The target is dephospho-CoA kinase from Cyanobacteriota, the enzyme that completes the synthesis of coenzyme A. Its binding site is built mostly from helices and adjoining loops, and mixes charged side chains with hydrophobic patches. The binder is an 89-residue miniprotein. All structures and outcomes here come from computation, and none has been checked by experiment.

Target sequence: MKRIIGLTGGIATGKTTVANYLADAYNLPILDADIYAREAVAVNSLLLQQIVKRYGEKILLTDGSLNRQKLGEIIFNNQQERLWTDNLIHPYVGDRLSVAIKETSVETLVSVVPLLFEAGMTDLVTEIWVVSCSEQQQLERLMQRNQLTLEQAQARISSQMSLKEKIQKADIVLDNSSNVEELLQQVDIAIFR

Starting binder: MSLLERLQALAEENFGDRIVVKQNPDDPNVFYAFEESGEALEIFVDGDEFTWKLWVPHAIDTEEPGDEAMATLGRFLDLIEEKGILRKR

This is the structural model for those sequences.
Amino acid sequence: MKRIIGLTGGIATGKTTVANYLADAYNLPILDADIYAREAVAVNSLLLQQIVKRYGEKILLTDGSLNRQKLGEIIFNNQQERLWTDNLIHPYVGDRLSVAIKETSVETLVSVVPLLFEAGMTDLVTEIWVVSCSEQQQLERLMQRNQLTLEQAQARISSQMSLKEKIQKADIVLDNSSNVEELLQQVDIAIFR
Amino acid sequence: MSLLERLQALAEENFGDRIVVKQNPDDPNVFYAFEESGEALEIFVDGDEFTWKLWVPHAIDTEEPGDEAMATLGRFLDLIEEKGILRKR
């Protein structure tokens, strides 16, 4: 049975630091769910064709790619269309991730899934690792990284499931509130559990 | 110029098609600003003041694209106040 680490966390908590360390120090394969999400709606994809069939060609930009702004307008305040879109895309991402997991020959691998809980993908992994830090640290990193005001950074954090709720559902919590050395020591302990 | 037209002009002048402003058809005091990634603001007006909420589509959104969208929408919010169109509550 493969050990499948689902790596997630909050915005700006340090998931990339953990993923890079697992790849570099332990030579673990890293699967990135965002690749499959982008693939799902890539130019001429089957799912994009289904989106066009439902909403018309206005849903495409001139280069044939998805007009995300127009899709947002359609699904905003329309739960039926939001659910239709979610139920189209999320199973594709899950299936692609499952195939990639099966095709990986090693006994331990990492799936980086920022929206692991929000997309209902927890059944695809055997362990849930949540990278955490303080809310103040998340805010400071977002404000510097994206030139946001405090209120804007707070809104961005609030757009996802709360970090506290993710921690409550995690098998392993990696605390990035101190320094990188202490974070990586926790990774070393967690990898041998 | 109506408030809607002022907000639309602000968006067009500073962001072109990257932000599209619409008004709630059932509530003249509620506006939406849709960003090219599909993220949006709901803008709630009360007199000359406003509040706002961020809306994020989960199906096609990733953490990194959302950060850029918020920076763009955040700049739009700042401009609303800088140009004296509305005051943040």

The starting design is the first lead, and each step is compared with the current lead.

Step 1, F34A/M70L/K88R, sharply decreases predicted affinity. In the binder's second strand, Phe34 lies against target Gly72, Glu73 and Phe76; alanine keeps only the backbone hydrogen bond to Gln69. In the second helix, Leu70 retains methionine's contacts with target Leu148 and Gln152 but loses Arg156. Binder Arg88 gains a salt bridge to target Glu151. Lost packing probably outweighs that gain, though the substitutions cannot be judged separately.

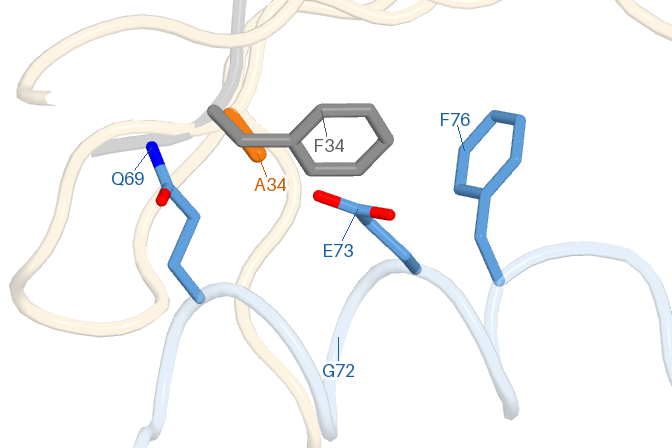
F34A beside target Gln69, Gly72, Glu73 and Phe76, with the old side chain gray, the new one orange and target residues blue. Here and below, any dashes link polar atoms that lie close in one sampled model; the text follows the consensus of the predictions, so the two can differ.

Step 2, W55T/T62D, is expected to hurt badly. Binder Trp55, in the fourth strand, covers target Gly72, Ile75 and Phe76, while loop residue Thr62 rests on target Asp34. The variant yields no reliable binding geometry, so its contacts cannot be read. Removing a broad aromatic surface and placing an acid near another acid are both plausible causes.

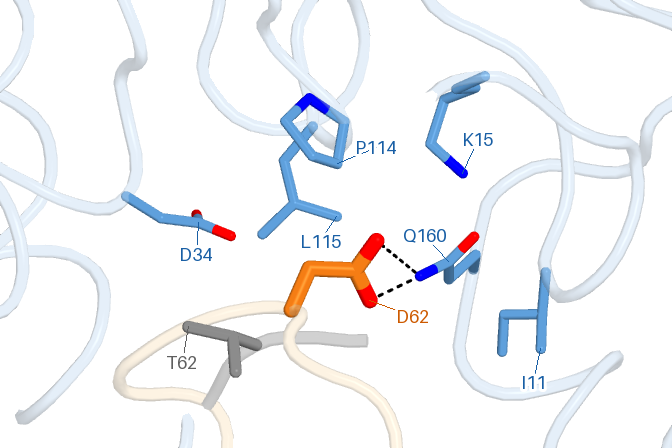
T62D with target Ile11, Lys15, Asp34, Pro114, Leu115 and Gln160.

In step 3, E39Y/A59Q/G66S is predicted to be highly damaging. The binder loses the Glu39 salt bridge and the Gly66 backbone hydrogen bond, both to target Arg156, and neither replacement finds a stable partner. Loop residue Gln59 reaches target Ile75 and Arg82 but gives up alanine's backbone bond to Asp86. The binder also shifts, perhaps because larger side chains crowd the site.

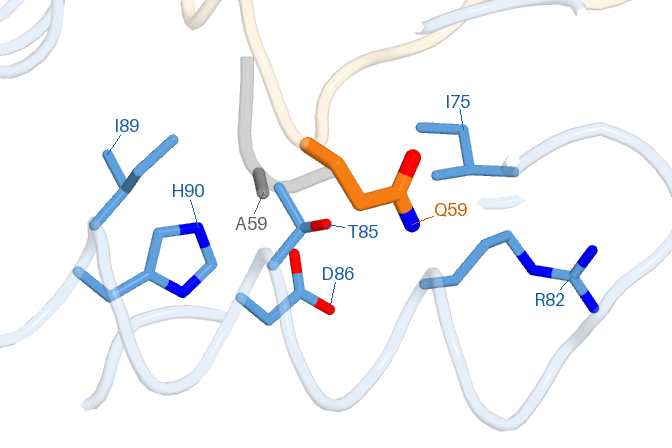
A59Q with target Ile75, Arg82, Thr85, Asp86, Ile89 and His90.

With E39S alone, in step 4, predicted affinity increases. This third-strand position gives up its salt bridge to target Arg156, and serine makes no lasting contact. Elsewhere, binder Ala40, Trp55 and Asp61 gain packing against target Phe76, Arg82 and Leu115, respectively. The binder may settle more comfortably without the glutamate. That bridge is dispensable, so its loss alone is unlikely to explain step 3. This variant becomes the current lead.

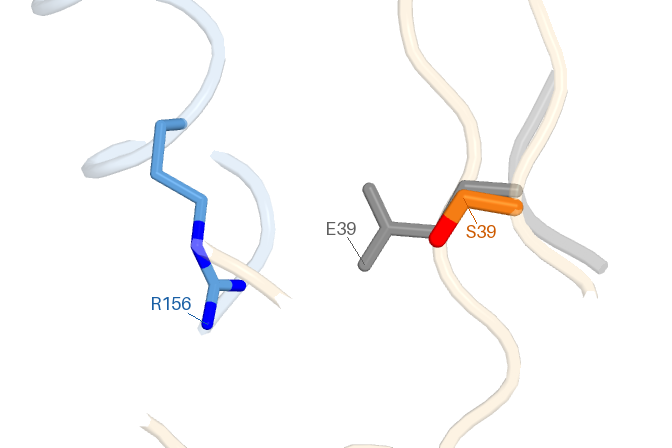
E39S with target Arg156.

Step 5, V20K/S39M/R87K, is expected to help. In the binder's first strand, Lys20 leans on target Gln69 as valine did. Met39 only grazes target Arg156, and position 87 has no stable contact before or after. These local changes explain little, although binder Glu63 and Ala71 now pack against target Ile11 and Asn146, while some other packing is lost. All three substitutions are carried forward.

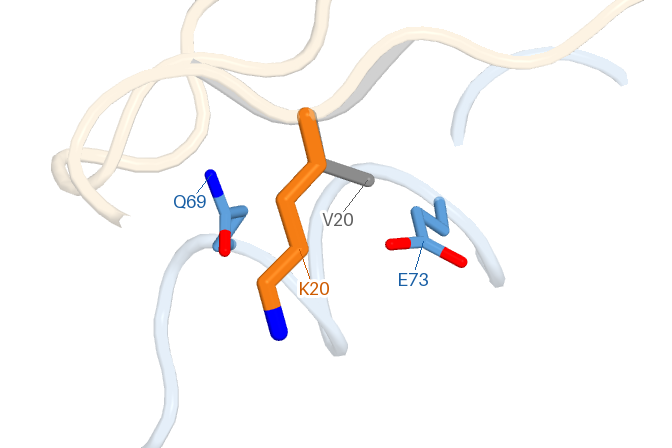
V20K with target Gln69 and Glu73.

Step 6 introduces D61I/P65E, which is predicted to be advantageous. Binder loop residue Asp61 surrenders a salt bridge to target Arg156, and isoleucine merely brushes Arg68. Early in the second helix, Glu65 replaces a proline that had no steady partner and forms salt bridges with target Arg38 and Arg68. Binder Glu63 and Asp67 also gain hydrogen bonds to target Gln160 and Asn146. Matching an acid to this basic patch is the likeliest benefit, though it is not tested alone. Both substitutions join the current lead.

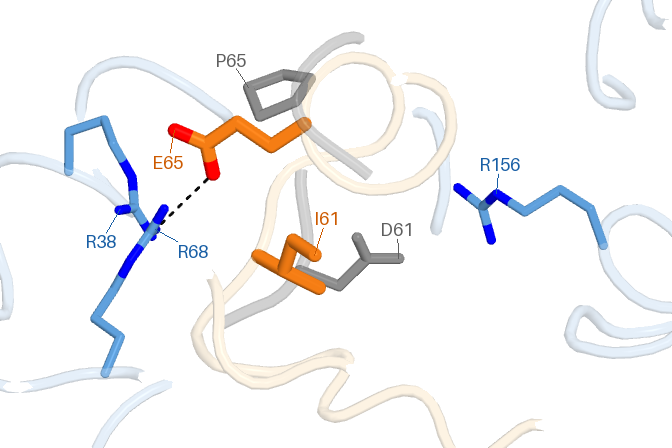
D61I/P65E with target Arg38, Arg68 and Arg156.

Predicted affinity decreases steeply in step 7, with I60L/E65K/D67E. Binder Leu60 preserves the contacts with target Arg68 and Leu71, but Lys65 loses the arginine salt bridges, as expected of a charge reversal. Binder Asp67 had paired with target Arg145 and Arg156, packed on Leu142 and hydrogen-bonded to Asn146; the longer glutamate touches only Ala12, and the binder moves. Both charge and reach probably matter here.

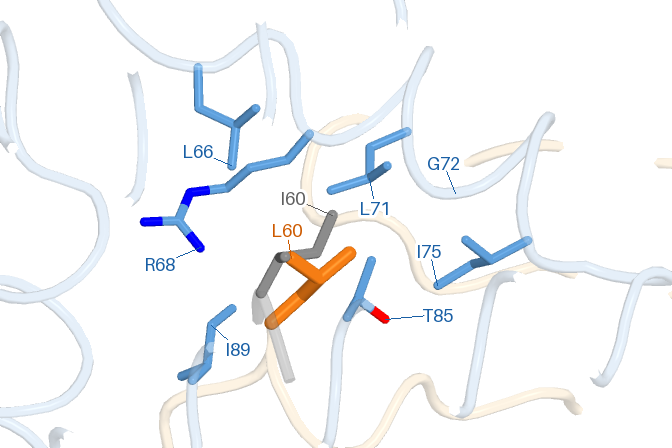
I60L with target Leu66, Arg68, Leu71, Gly72, Ile75, Thr85 and Ile89.

Step 8, R18N, leaves predicted affinity essentially unchanged. This binder loop residue bonds to target Gln69 through its backbone, which asparagine can do just as well. The current lead stays.

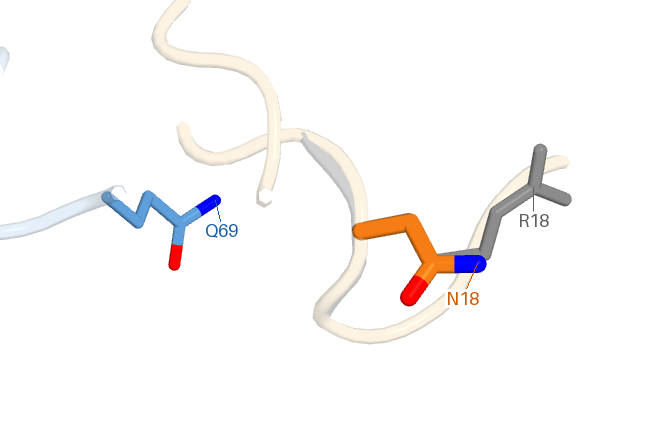
R18N with target Gln69.

W55F/K88P, in step 9, is expected to hurt severely. Binder Phe55 keeps tryptophan's contacts with target Phe76 and Arg82 and adds Ile75. Near the binder's C-terminus, proline removes the salt bridge that Lys88 makes to target Glu151 in the current lead. That is the visible loss, but the smaller ring at position 55 may also contribute.

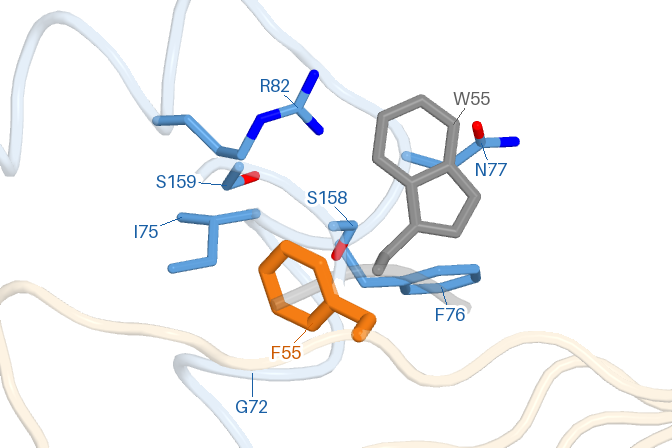
W55F with target Gly72, Ile75, Phe76, Asn77, Arg82, Ser158 and Ser159.

Step 10, E35Q/L54F/K88Y, brings a large decrease in predicted affinity. Binder position 35 remains marginal to target Gln69. In the fourth strand, Phe54 keeps leucine's contacts with target Ala155 and Arg156 and extends to Ser159, which binder Val56 no longer touches. Tyr88 cannot form the salt bridge to target Glu151, and binder Asp67 and Asp78 lose hydrogen bonds. Crowding and the missing charge could both be responsible.

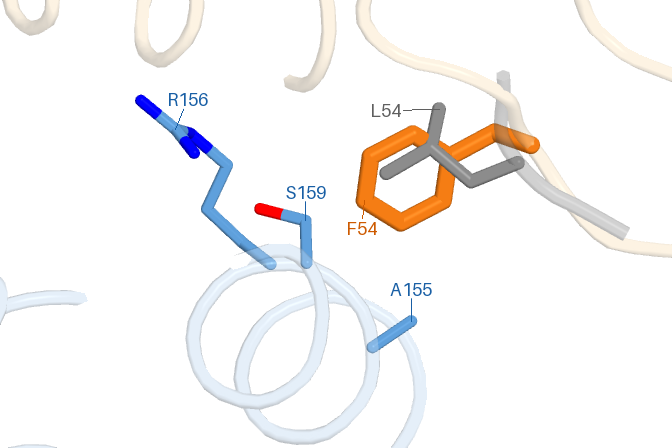
L54F with target Ala155, Arg156 and Ser159.

In step 11, L54M/W55I/T62D is predicted to be damaging. Binder Met54 packs much as leucine does, but Ile55 retains only target Phe76, losing Arg82. Binder Asp62 sits close to the like charge of target Asp34 and pairs with Arg38, which binder Glu65 loses. As in step 2, a smaller residue at 55 and an acid at 62 come together, so their costs remain entangled.

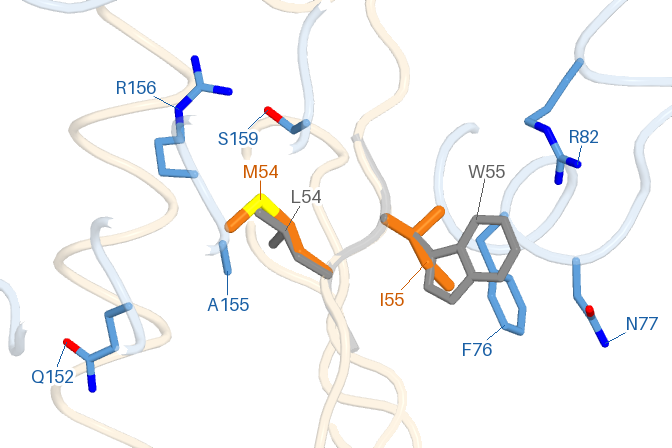
L54M/W55I with target Phe76, Asn77, Arg82, Gln152, Ala155, Arg156 and Ser159.

Predicted affinity decreases with E36Y/E63Q/M70F in step 12. Binder Tyr36 preserves the backbone bond to target Gln69, and Phe70 touches the same residues as methionine. In the second helix, Gln63 turns the salt bridge with target Lys15 into a neutral hydrogen bond and loses the bond to Gln160. This suggests that the charge is useful, although the other substitutions may share the cost.

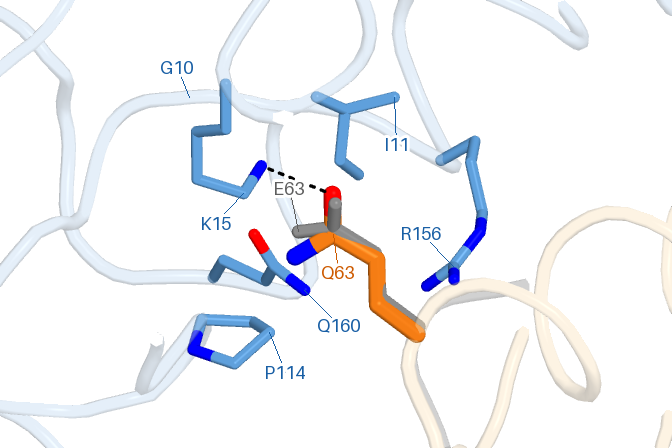
E63Q with target Gly10, Ile11, Lys15, Pro114, Arg156 and Gln160.

Step 13, E42K/V56I/I61R, is predicted to be very damaging. Locally, little changes: binder position 42 loses a faint contact with target Asn77, Ile56 still meets Ser159, and Arg61 only skims Arg68. Elsewhere, binder Glu63, Asp67 and Lys88 lose contacts with target Ile11, Asn146 and Glu151, respectively. Added positive charge near an arginine-rich site may be unfavorable, but the contacts do not establish a cause.

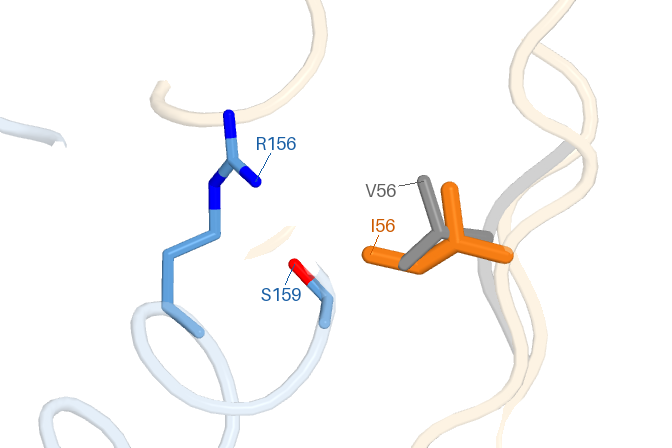
V56I with target Arg156 and Ser159.

D17R/A71K, in step 14, is predicted to be tolerated, with no clear gain. Binder Arg17 keeps the backbone bond to target Gln69, and Lys71 rests on target Asn146 as alanine did. Binder Lys20 trades packing on Gln69 for a salt bridge with target Glu73. With the interface largely preserved, the current lead is retained.

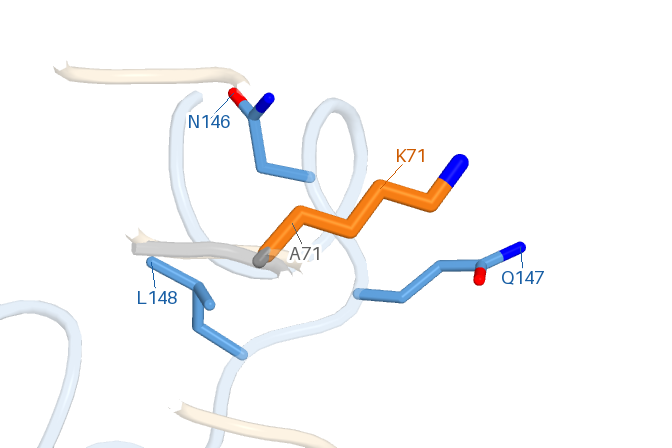
A71K with target Asn146, Gln147 and Leu148.

Step 15, Y32W/I61E, is expected neither to help nor to hurt. In the binder's second strand, tryptophan lies against target Phe76 as tyrosine does, so either ring seems adequate. Binder Glu61, like isoleucine, has only slight contact with target Arg68. Neither substitution is kept.

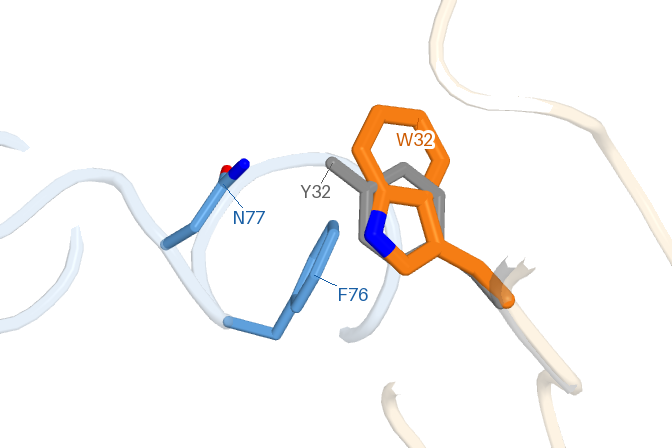
Y32W with target Phe76 and Asn77.

The best design overall comes from step 6 and carries V20K/E39M/D61I/P65E/R87K relative to the start. Its predicted affinity is much higher, and its interface is modelled with confidence.

Final binder: MSLLERLQALAEENFGDRIKVKQNPDDPNVFYAFEESGMALEIFVDGDEFTWKLWVPHAIITEEEGDEAMATLGRFLDLIEEKGILKKR

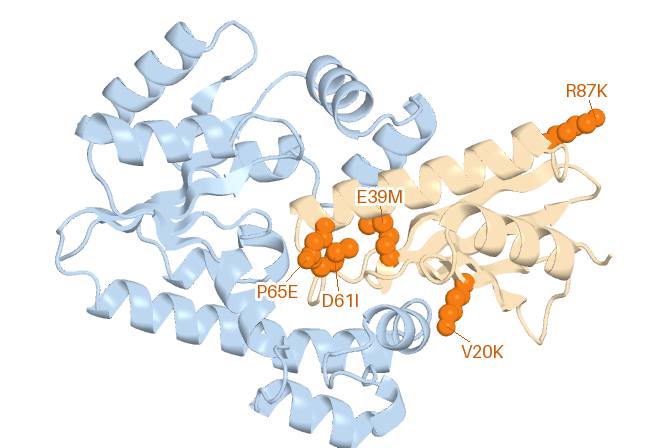
The whole final complex, with the target pale blue, the binder pale orange and side chains that differ from the start shown as orange spheres.

The predictions favor a binder that combines hydrophobic packing with well-placed charges, although most evidence comes from grouped substitutions. Around target Phe76, they favor aromatic binder residues: Phe34, Trp55, and tyrosine or tryptophan at 32. Binder Trp52, Leu54 and Met70 cover the helical surface around target Gln152, Ala155 and Arg156. The preferred acids are binder Glu63 for target Lys15, Glu65 for Arg38 and Arg68, and the short Asp67 for Arg145 and Arg156, while binder Lys88 complements target Glu151.

Binder positions 17 and 18, which contact the target through their backbones, appear permissive, as does 71. Position 39 does better without glutamate, and 61 accepts isoleucine or glutamate. The predictions argue against shrinking binder residues 34 or 55, adding bulk at 54 or 59, placing an acid at 62 beside target Asp34, or removing the charges at 63, 65, 67 and 88.